The target is a helicase-associated domain-containing protein from Sinomonas.

Target sequence: MDEVMRQRMAREITGLPEPKQPEDQFARILHALADFHERHDRVPEWNAEEASESWLGAWLEAQRAAERSGTLPESRSRMIEEILGAHWA

Starting nanobody, numbered sequentially along the chain: QVQLQESGGGLVQAGGSLRLSCAASGSIDSFYGMGWYRQAPGKEREFVATIFSDGSIAYADSVKGRFTISRDNAKNTVYLQMNSLKPEDTAVYYCAVRVDPSPDFSEALQYWGQGTQVTVSS

Predicted structure:
């Protein structure tokens, strides 16, 4: 069982967990993005009918906006690029 | 248990403004994002705006430049300022909170309000 799944199981057992540091949430979202991309061979879309895809697509759009405005840290940009390729923004 | 209550909807003339509020109550220890969706009669639900726990924001293309989302962390409240309203913005607006980013485990990981009607007359 990978770390992402272990964290999900712990959340389900304990209900809504305490707020975590932003870096922990970024890594969890990044794993969800990687899982989506591997399963569907496309990016999630913010206008998707299924809410889970819509939220992930909206998150990606927020990262694209930050990248275009120069406010996305380079380390986060590289992690997304590693999943989606050099032209992800 | 999380409960979401929207307010601020109503009838407004085209070009006008409204401010929606969404207050979250109950056991909220963390969240992935809080935001707004809308649904007009005969249409599917449409994403409007989300503010994520790290402060990053996304908007649907149709509302960029006209709508602004913001959050008051102390009150667990999110706001949607809607300016330059158009008849096409007429819909029931739903507040939503997502507690887990994973699409594979998405059931019951999202909470919805009951909605507030926004009607924009020409």
């Amino acid at each position: 069982m990978d770390e992402v799944m272990r964290q999900r199981m712990a959340r389900e057992i304990t209900g809504l967990p305490e707020p975590k540091q932003p870096e922990d949430q970024f890594a969890r979202i990044l794993h969800a993005l990687a899982d989506f991309h591997e399963r569907h061979d496309r990016v999630p879309e913010w206008n998707a009918e299924e809410a889970s895809e819509s939220w992930l697509g909206a998150w990606l759009e927020a990262q694209r906006a930050a990248e275009r405005s120069g406010t996305l840290p380079e380390s986060r940009s590289r992690m997304i690029e590693e999943i989606l390729g050099a032209h992800w923004a | 248990q999380v409960q979401l209550q929207e307010s601020g909807g109503g009838l407004v003339q085209a070009g006008g403004s409204l401010r929606l509020s969404c207050a979250a109550s109950g056991s909220i220890d963390s969240f992935y994002g809080m935001g707004w969706y809308r649904q007009a009669p005969g249409k599917e639900r449409e994403f409007v705006a989300t503010i994520f726990s790290d402060g990053s924001i996304a908007y649907a293309d149709s509302v960029k430049g006209r709508f602004t989302i913001s959050r008051d962390n102390a009150k667990n409240t999110v706001y949607l300022q809607m300016n330059s309203l158009k008849p096409e913005d007429t819909a029931v607006y739903y507040c939503a909170v997502r507690v887990d980013p994973s699409p594979d485990f998405s059931e019951a990981l999202q909470y919805w309000g009951q909605g507030t009607q926004v009607t924009v007359s020409s």

All structures and binding changes described here are computational predictions, not measurements.

Mutant 1 introduces S53A/I57T/S106D into the starting binder. In CDR2, Ser53 hydrogen-bonds to target Gln25 and Ile57 grazes target Ala62; in CDR3, Ser106 rests against target Ser52. The predicted effect is positive, and this becomes the working design. Ala53 gives up its hydrogen bond and Thr57 stays peripheral, while Asp106 bonds to target Ser52 despite the like charge of target Glu50 nearby. The new bond may help, but the pose also shifts and no mutation is isolated.

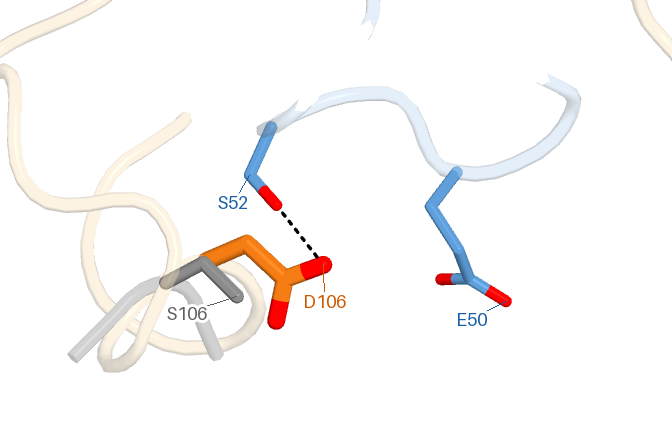
S106D beside target Glu50 and Ser52, with the old side chain gray, the new one orange and target residues blue. In every panel, a dashed line is a polar contact in that particular model; some don't hold up in repeat predictions, and the text doesn't count them.

Mutant 2 is Y32V/F52M/D100I. Binder Tyr32 (CDR1) contacts target Gln25, Arg28, Ile29 and Trp55; binder Phe52 (CDR2) covers target Trp55, Ala58, Trp59 and Ala62; and binder Asp100 (CDR3) pairs with target Arg11. A large predicted loss follows. The binder cannot be placed reliably, plausibly because two aromatic rings and a salt bridge disappear together.

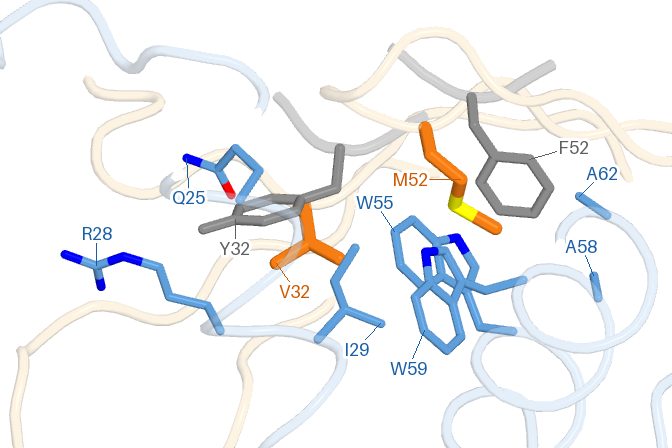
Y32V and F52M with target residues including Ile29, Trp55 and Trp59.

Mutant 3, S30R/F52E/S102G, replaces Phe52 along with Ser30 (CDR1), which bonds to the backbone of target Glu18, and Ser102 (CDR3), which skims target Ala32. The predicted effect is strongly negative. The binder adopts a different pose, with no stable contact from Arg30 or Gly102, and Glu52 scarcely reaches target Trp59 and Ala62. A carboxylate probably suits this nonpolar patch poorly.

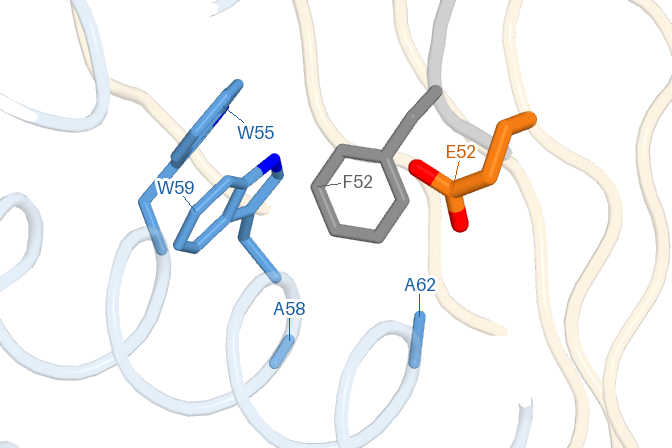
F52E with target Trp55, Ala58, Trp59 and Ala62.

Mutant 4 carries F31A/P101N. Binder Phe31 (CDR1) bonds through its backbone to target Gln25, and binder Pro101 (CDR3) lies against target Arg28, Ile29 and Trp55. The result is a predicted gain, and both mutations join the working design. Ala31 keeps the backbone bond, which needs no ring, while Asn101 has no lasting contact. In the shifted pose, binder Thr50 meets target Trp55 and binder Ala58 meets target Glu61 and Ala62. This CDR2 packing may outweigh the lost contacts, which include the salt bridge from binder Asp104 to target Arg39.

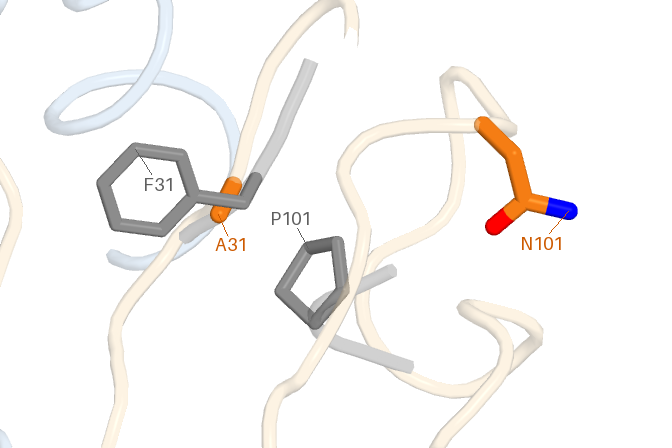
P101N and F31A, with the old binder superimposed on the new pose.

In mutant 5, D29V/F52L, the binder exchanges Asp29, a CDR1 residue with no stable partner, and Phe52, which lies against target Trp55 and Trp59. The predicted loss is large, and no reliable pose emerges. Leucine is nonpolar but may lack the broad, flat face this patch favors; a contribution from Val29 cannot be excluded.

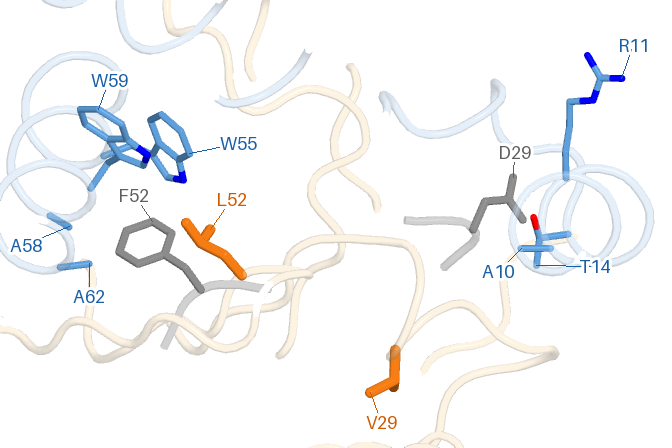
F52L and D29V with target residues including Arg11, Trp55 and Trp59.

Mutant 6 is S30F/Y32G/D100R. In the working design, Ser30 grazes target Gln25, Tyr32 contacts target Gln25 and Ile29, and Asp100 bonds to target Gln25 and pairs with target Arg28. The predicted effect is strongly negative, with the binding mode unresolved. Glycine removes the ring and arginine reverses a charge beside target Arg28, so either could be responsible.

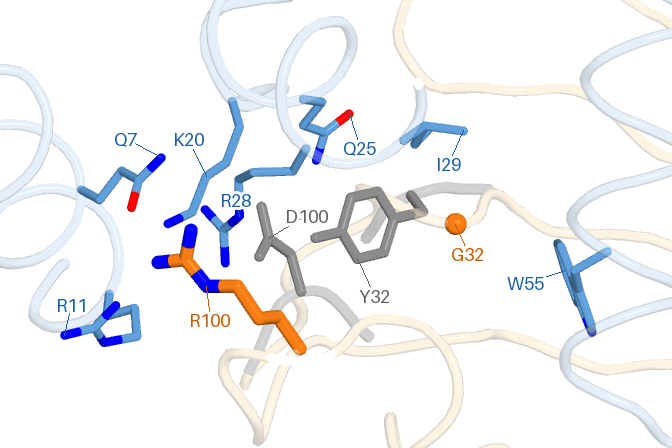
D100R and Y32G superimposed on the earlier pose, with target residues including Gln25, Arg28 and Ile29.

Mutant 7, D29N/G35Y/Q110E, alters the unengaged Asp29 and two binder neighbors of target Trp55: Gly35 (CDR1), which brushes it, and Gln110 (CDR3), which lies against it and hydrogen-bonds to it. There is a large predicted loss. Without a dependable pose the cause is uncertain, though tyrosine may not fit where glycine sits.

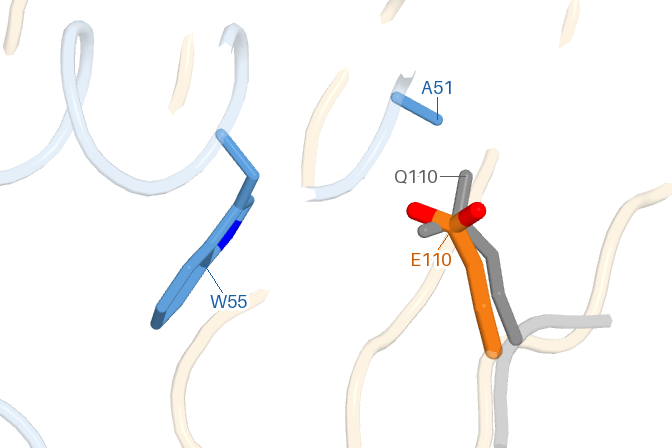
Q110E with target Ala51 and Trp55.

Mutant 8 combines F52Y/R98Q/S102A. Besides Phe52 on its nonpolar patch, it changes Arg98 (CDR3), which contacts target Ser52 and Trp55, and Ser102, whose backbone now bonds to target Arg28. The predicted effect is markedly negative. Tyr52 keeps the ring contacts and adds bonds to the backbone of target Trp55 and Trp59, but Gln98 loses target Ser52 and Ala102 loses the backbone bond. Binder Thr50 and Ala58 also shed packing as the pose shifts, which the added bonds apparently fail to offset.

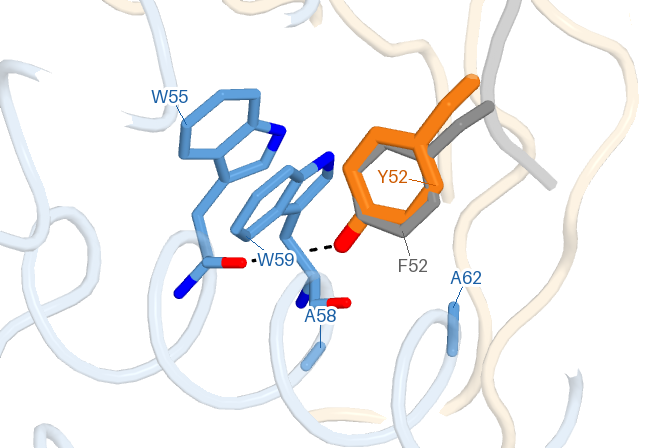
F52Y with target Trp55, Ala58, Trp59 and Ala62.

Mutant 9, I28A/D29Y, changes two CDR1 residues that have no consistent target contact. It gives a large predicted loss. Both new residues graze target Pro17, the pose moves, and binder Thr50 and Ala58 leave target Trp55 and Glu61, respectively. The local contacts explain little; Ile28 may support the loop's shape.

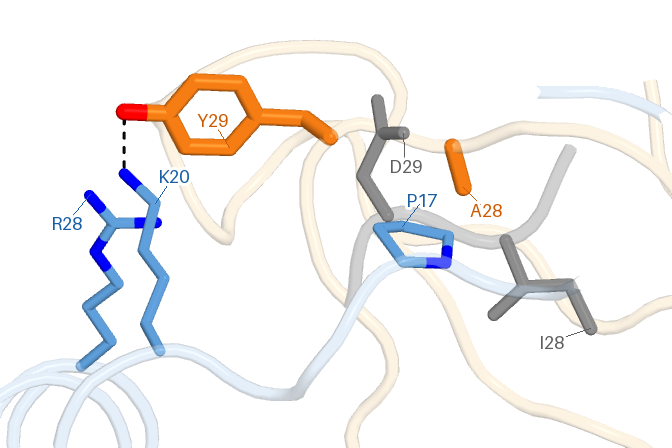
D29Y and I28A with target Pro17, Lys20 and Arg28, the old binder superimposed on the new pose.

Mutant 10 is G35R/F52L, at the binder glycine bordering target Trp55 and the phenylalanine covering it. The predicted loss is again large, and the complex has no trustworthy arrangement. Crowding by arginine and removal of the ring are both plausible causes.

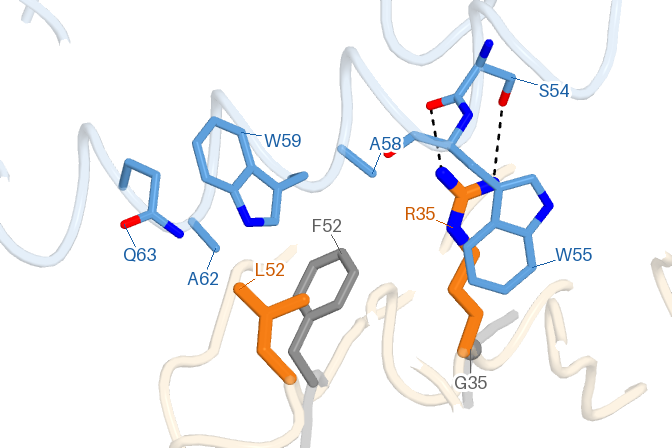
F52L and G35R with target residues including Ser54, Trp55 and Trp59.

Mutant 11, D29N/A31S/G35I, stays within CDR1, where Asp29 is free, the Ala31 backbone bonds to target Gln25 and Gly35 borders target Trp55. The predicted effect is strongly negative. Asn29 and Ser31 behave like their predecessors. Ile35 meets target Trp55, but binder Thr50 loses that contact and binder Ala58 parts from target Ala58, suggesting that bulk at position 35 displaces neighboring packing.

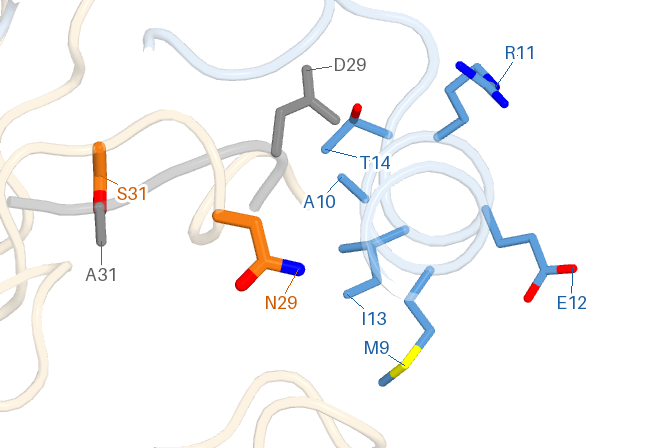
D29N and A31S with target residues Met9 through Thr14.

Mutant 12 carries Y32F/F105P. Binder Tyr32 contacts target Gln25 and Ile29, and binder Phe105 (CDR3) sits among target Ile29, Ala32, Trp55 and Leu56. The outcome is a predicted loss. Phe32 adds contacts with target Arg28 and Trp55, but Pro105 reaches only target His31 and Ala32, and binder Asp100 loses its bond to target Gln25. Proline probably leaves the hydrophobic site underfilled.

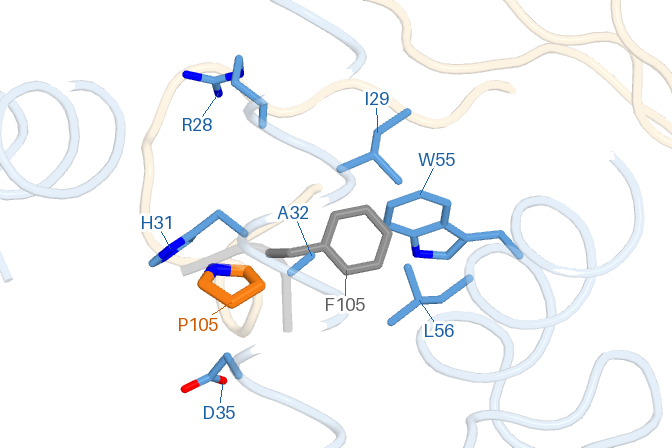
F105P with target residues including Ile29, His31, Ala32, Trp55 and Leu56.

Mutant 13 is D54Q/S56P/V97I. In CDR2, Asp54 forms a salt bridge with target Arg76 and Ser56 skims target Ala62 and Gln63; in CDR3, Val97 grazes target Trp55. A large predicted loss results. Pro56 and Ile97 retain the same marginal contacts, while neutral Gln54 makes only glancing ones. The missing salt bridge is a likely cause, although proline could also strain the loop.

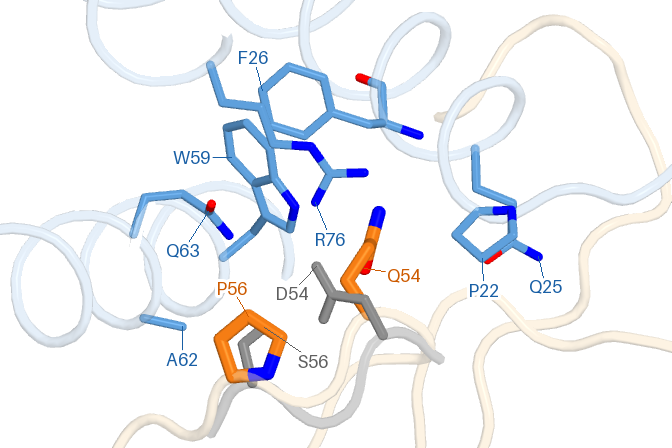
D54Q and S56P with target residues including Ala62, Gln63 and Arg76.

Mutant 14, D54E/R98D, lengthens the binder acid paired with target Arg76 and reverses the charge of the arginine lying on target Ser52 and Trp55. The predicted effect is strongly negative. Glu54 fails to keep the salt bridge, while Asp98 forms one with target Arg28 in a shifted pose that costs binder Ala31 its backbone bond. Side-chain length may matter at position 54, or Asp98 may pull the binder out of register.

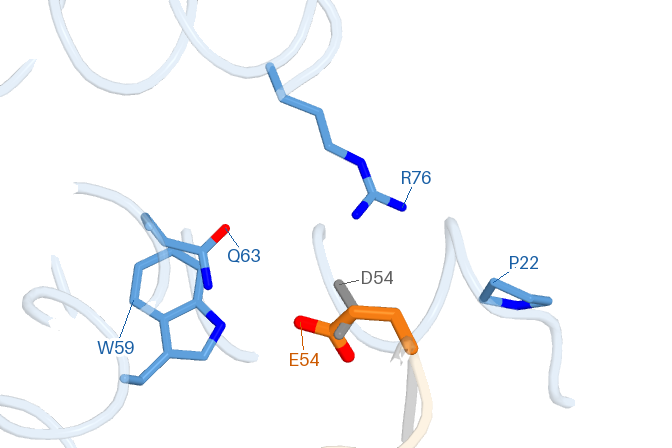
D54E with target Pro22, Trp59, Gln63 and Arg76.

Mutant 15, Y32W/F52Y/T57I, enlarges binder Tyr32 (on target Gln25 and Ile29), Phe52 (on the target's Trp55 and Trp59 patch) and Thr57 (near target Ala62 and Ala65). This gives a predicted loss. Trp32 moves to target Ala32 and Trp55, Tyr52 again bonds to the target backbone but leaves target Ala58 and Ala62, and Ile57 stays peripheral. Binder Ala31 and Ala58 also lose contacts, so the larger rings may disturb how the binder sits.

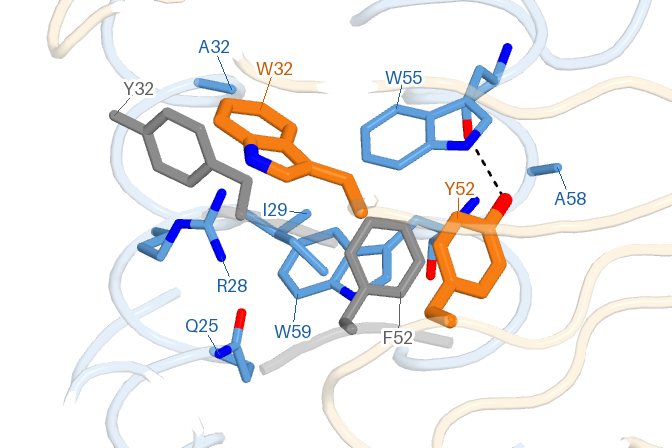
F52Y and Y32W with target residues including Ile29, Ala32, Trp55 and Trp59.

Mutant 16 is F105W/Q110D. Binder Phe105 occupies the site formed by target Ile29, Ala32, Trp55 and Leu56, and binder Gln110 rests on and bonds to target Trp55. The predicted effect is positive, and the working design takes both mutations. Trp105 preserves the hydrophobic contacts and adds a hydrogen bond to the backbone of target Ser52; Asp110 keeps its bond without the packing. An indole offers both a broad surface and a hydrogen-bond donor, which may suit this site, though the two effects cannot be separated.

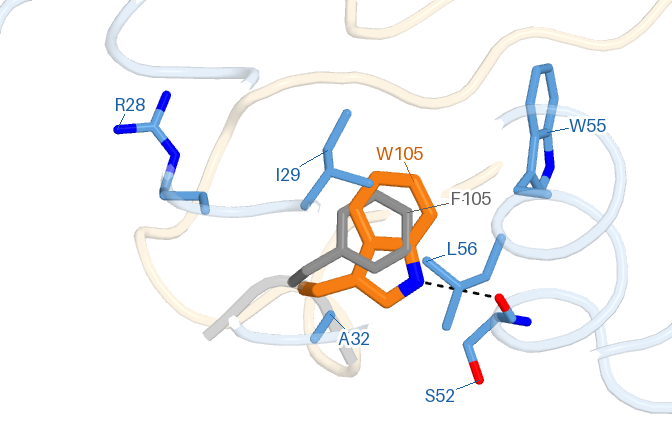
F105W with target residues including Ile29, Ala32, Ser52, Trp55 and Leu56.

Mutant 17, A58V/A96W, enlarges binder Ala58 (CDR2), which lies against target Ala58, Glu61 and Ala62, and binder Ala96 (CDR3), which brushes target Trp55. The predicted loss is large. Val58 additionally reaches target Trp46, and Trp96 contacts target Ala51 and Trp55, but binder Lys64 loses a salt bridge to target Glu61 and binder Ser30 leaves target Lys20. The extra bulk may disrupt an already close fit.

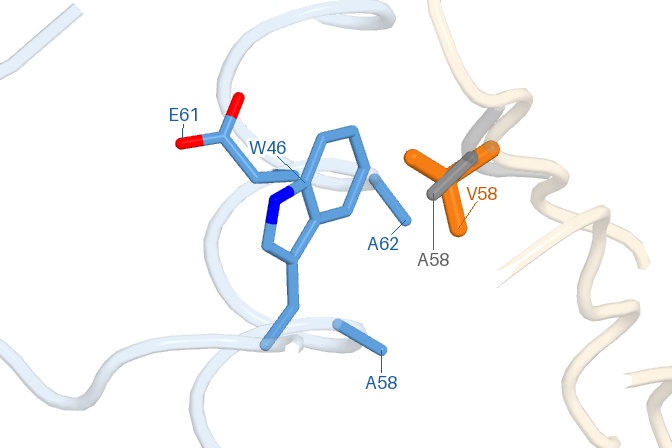
A58V with target Trp46, Ala58, Glu61 and Ala62.

The best design overall is mutant 16, which carries F31A/S53A/I57T/P101N/F105W/S106D/Q110D and shows a large predicted gain over the start, with a confidently modelled interface.

Final sequence: QVQLQESGGGLVQAGGSLRLSCAASGSIDSAYGMGWYRQAPGKEREFVATIFADGSTAYADSVKGRFTISRDNAKNTVYLQMNSLKPEDTAVYYCAVRVDNSPDWDEALDYWGQGTQVTVSS

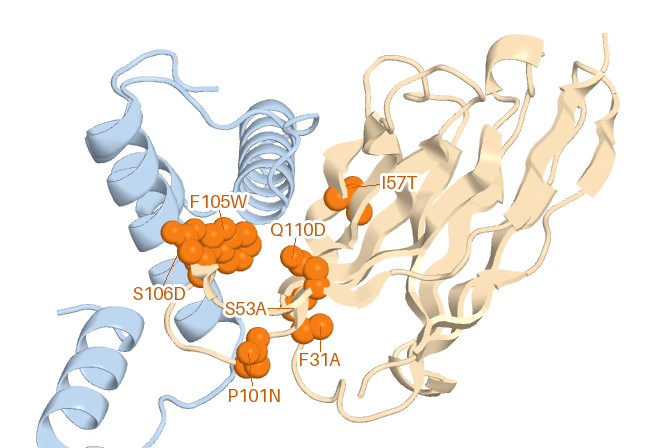
The final complex, with the target pale blue, the binder pale orange and side chains that differ from the start as orange spheres.

The predictions favor a binder that surrounds target Trp55 and its nonpolar neighbors. Binder Phe52 covers the side toward target Trp59 and Ala62, binder Trp105 fills the side toward target Ile29 and Leu56, and binder Thr50, Arg98 and Asp110 engage the tryptophan itself. Binder Tyr32 adds a ring against target Gln25 and Ile29, while framework Tyr37 and Phe47, never varied, meet target Ser54 and Trp46, respectively. Around this core, short acids match the target's arginines: binder Asp54, Asp100 and Asp106 pair with target Arg76, Arg28 and Arg39, in that order.

The predictions disfavor replacing binder Phe52, even with leucine or tyrosine, changing Tyr32, Asp54, Arg98 or Asp100, placing proline at position 105, and adding bulk at binder Gly35, Ala58 or Ala96. Because every mutant combines mutations, these positional preferences are inferences. New contacts alone are a poor guide: the favored designs keep the aromatic core and its surrounding charge pairs together.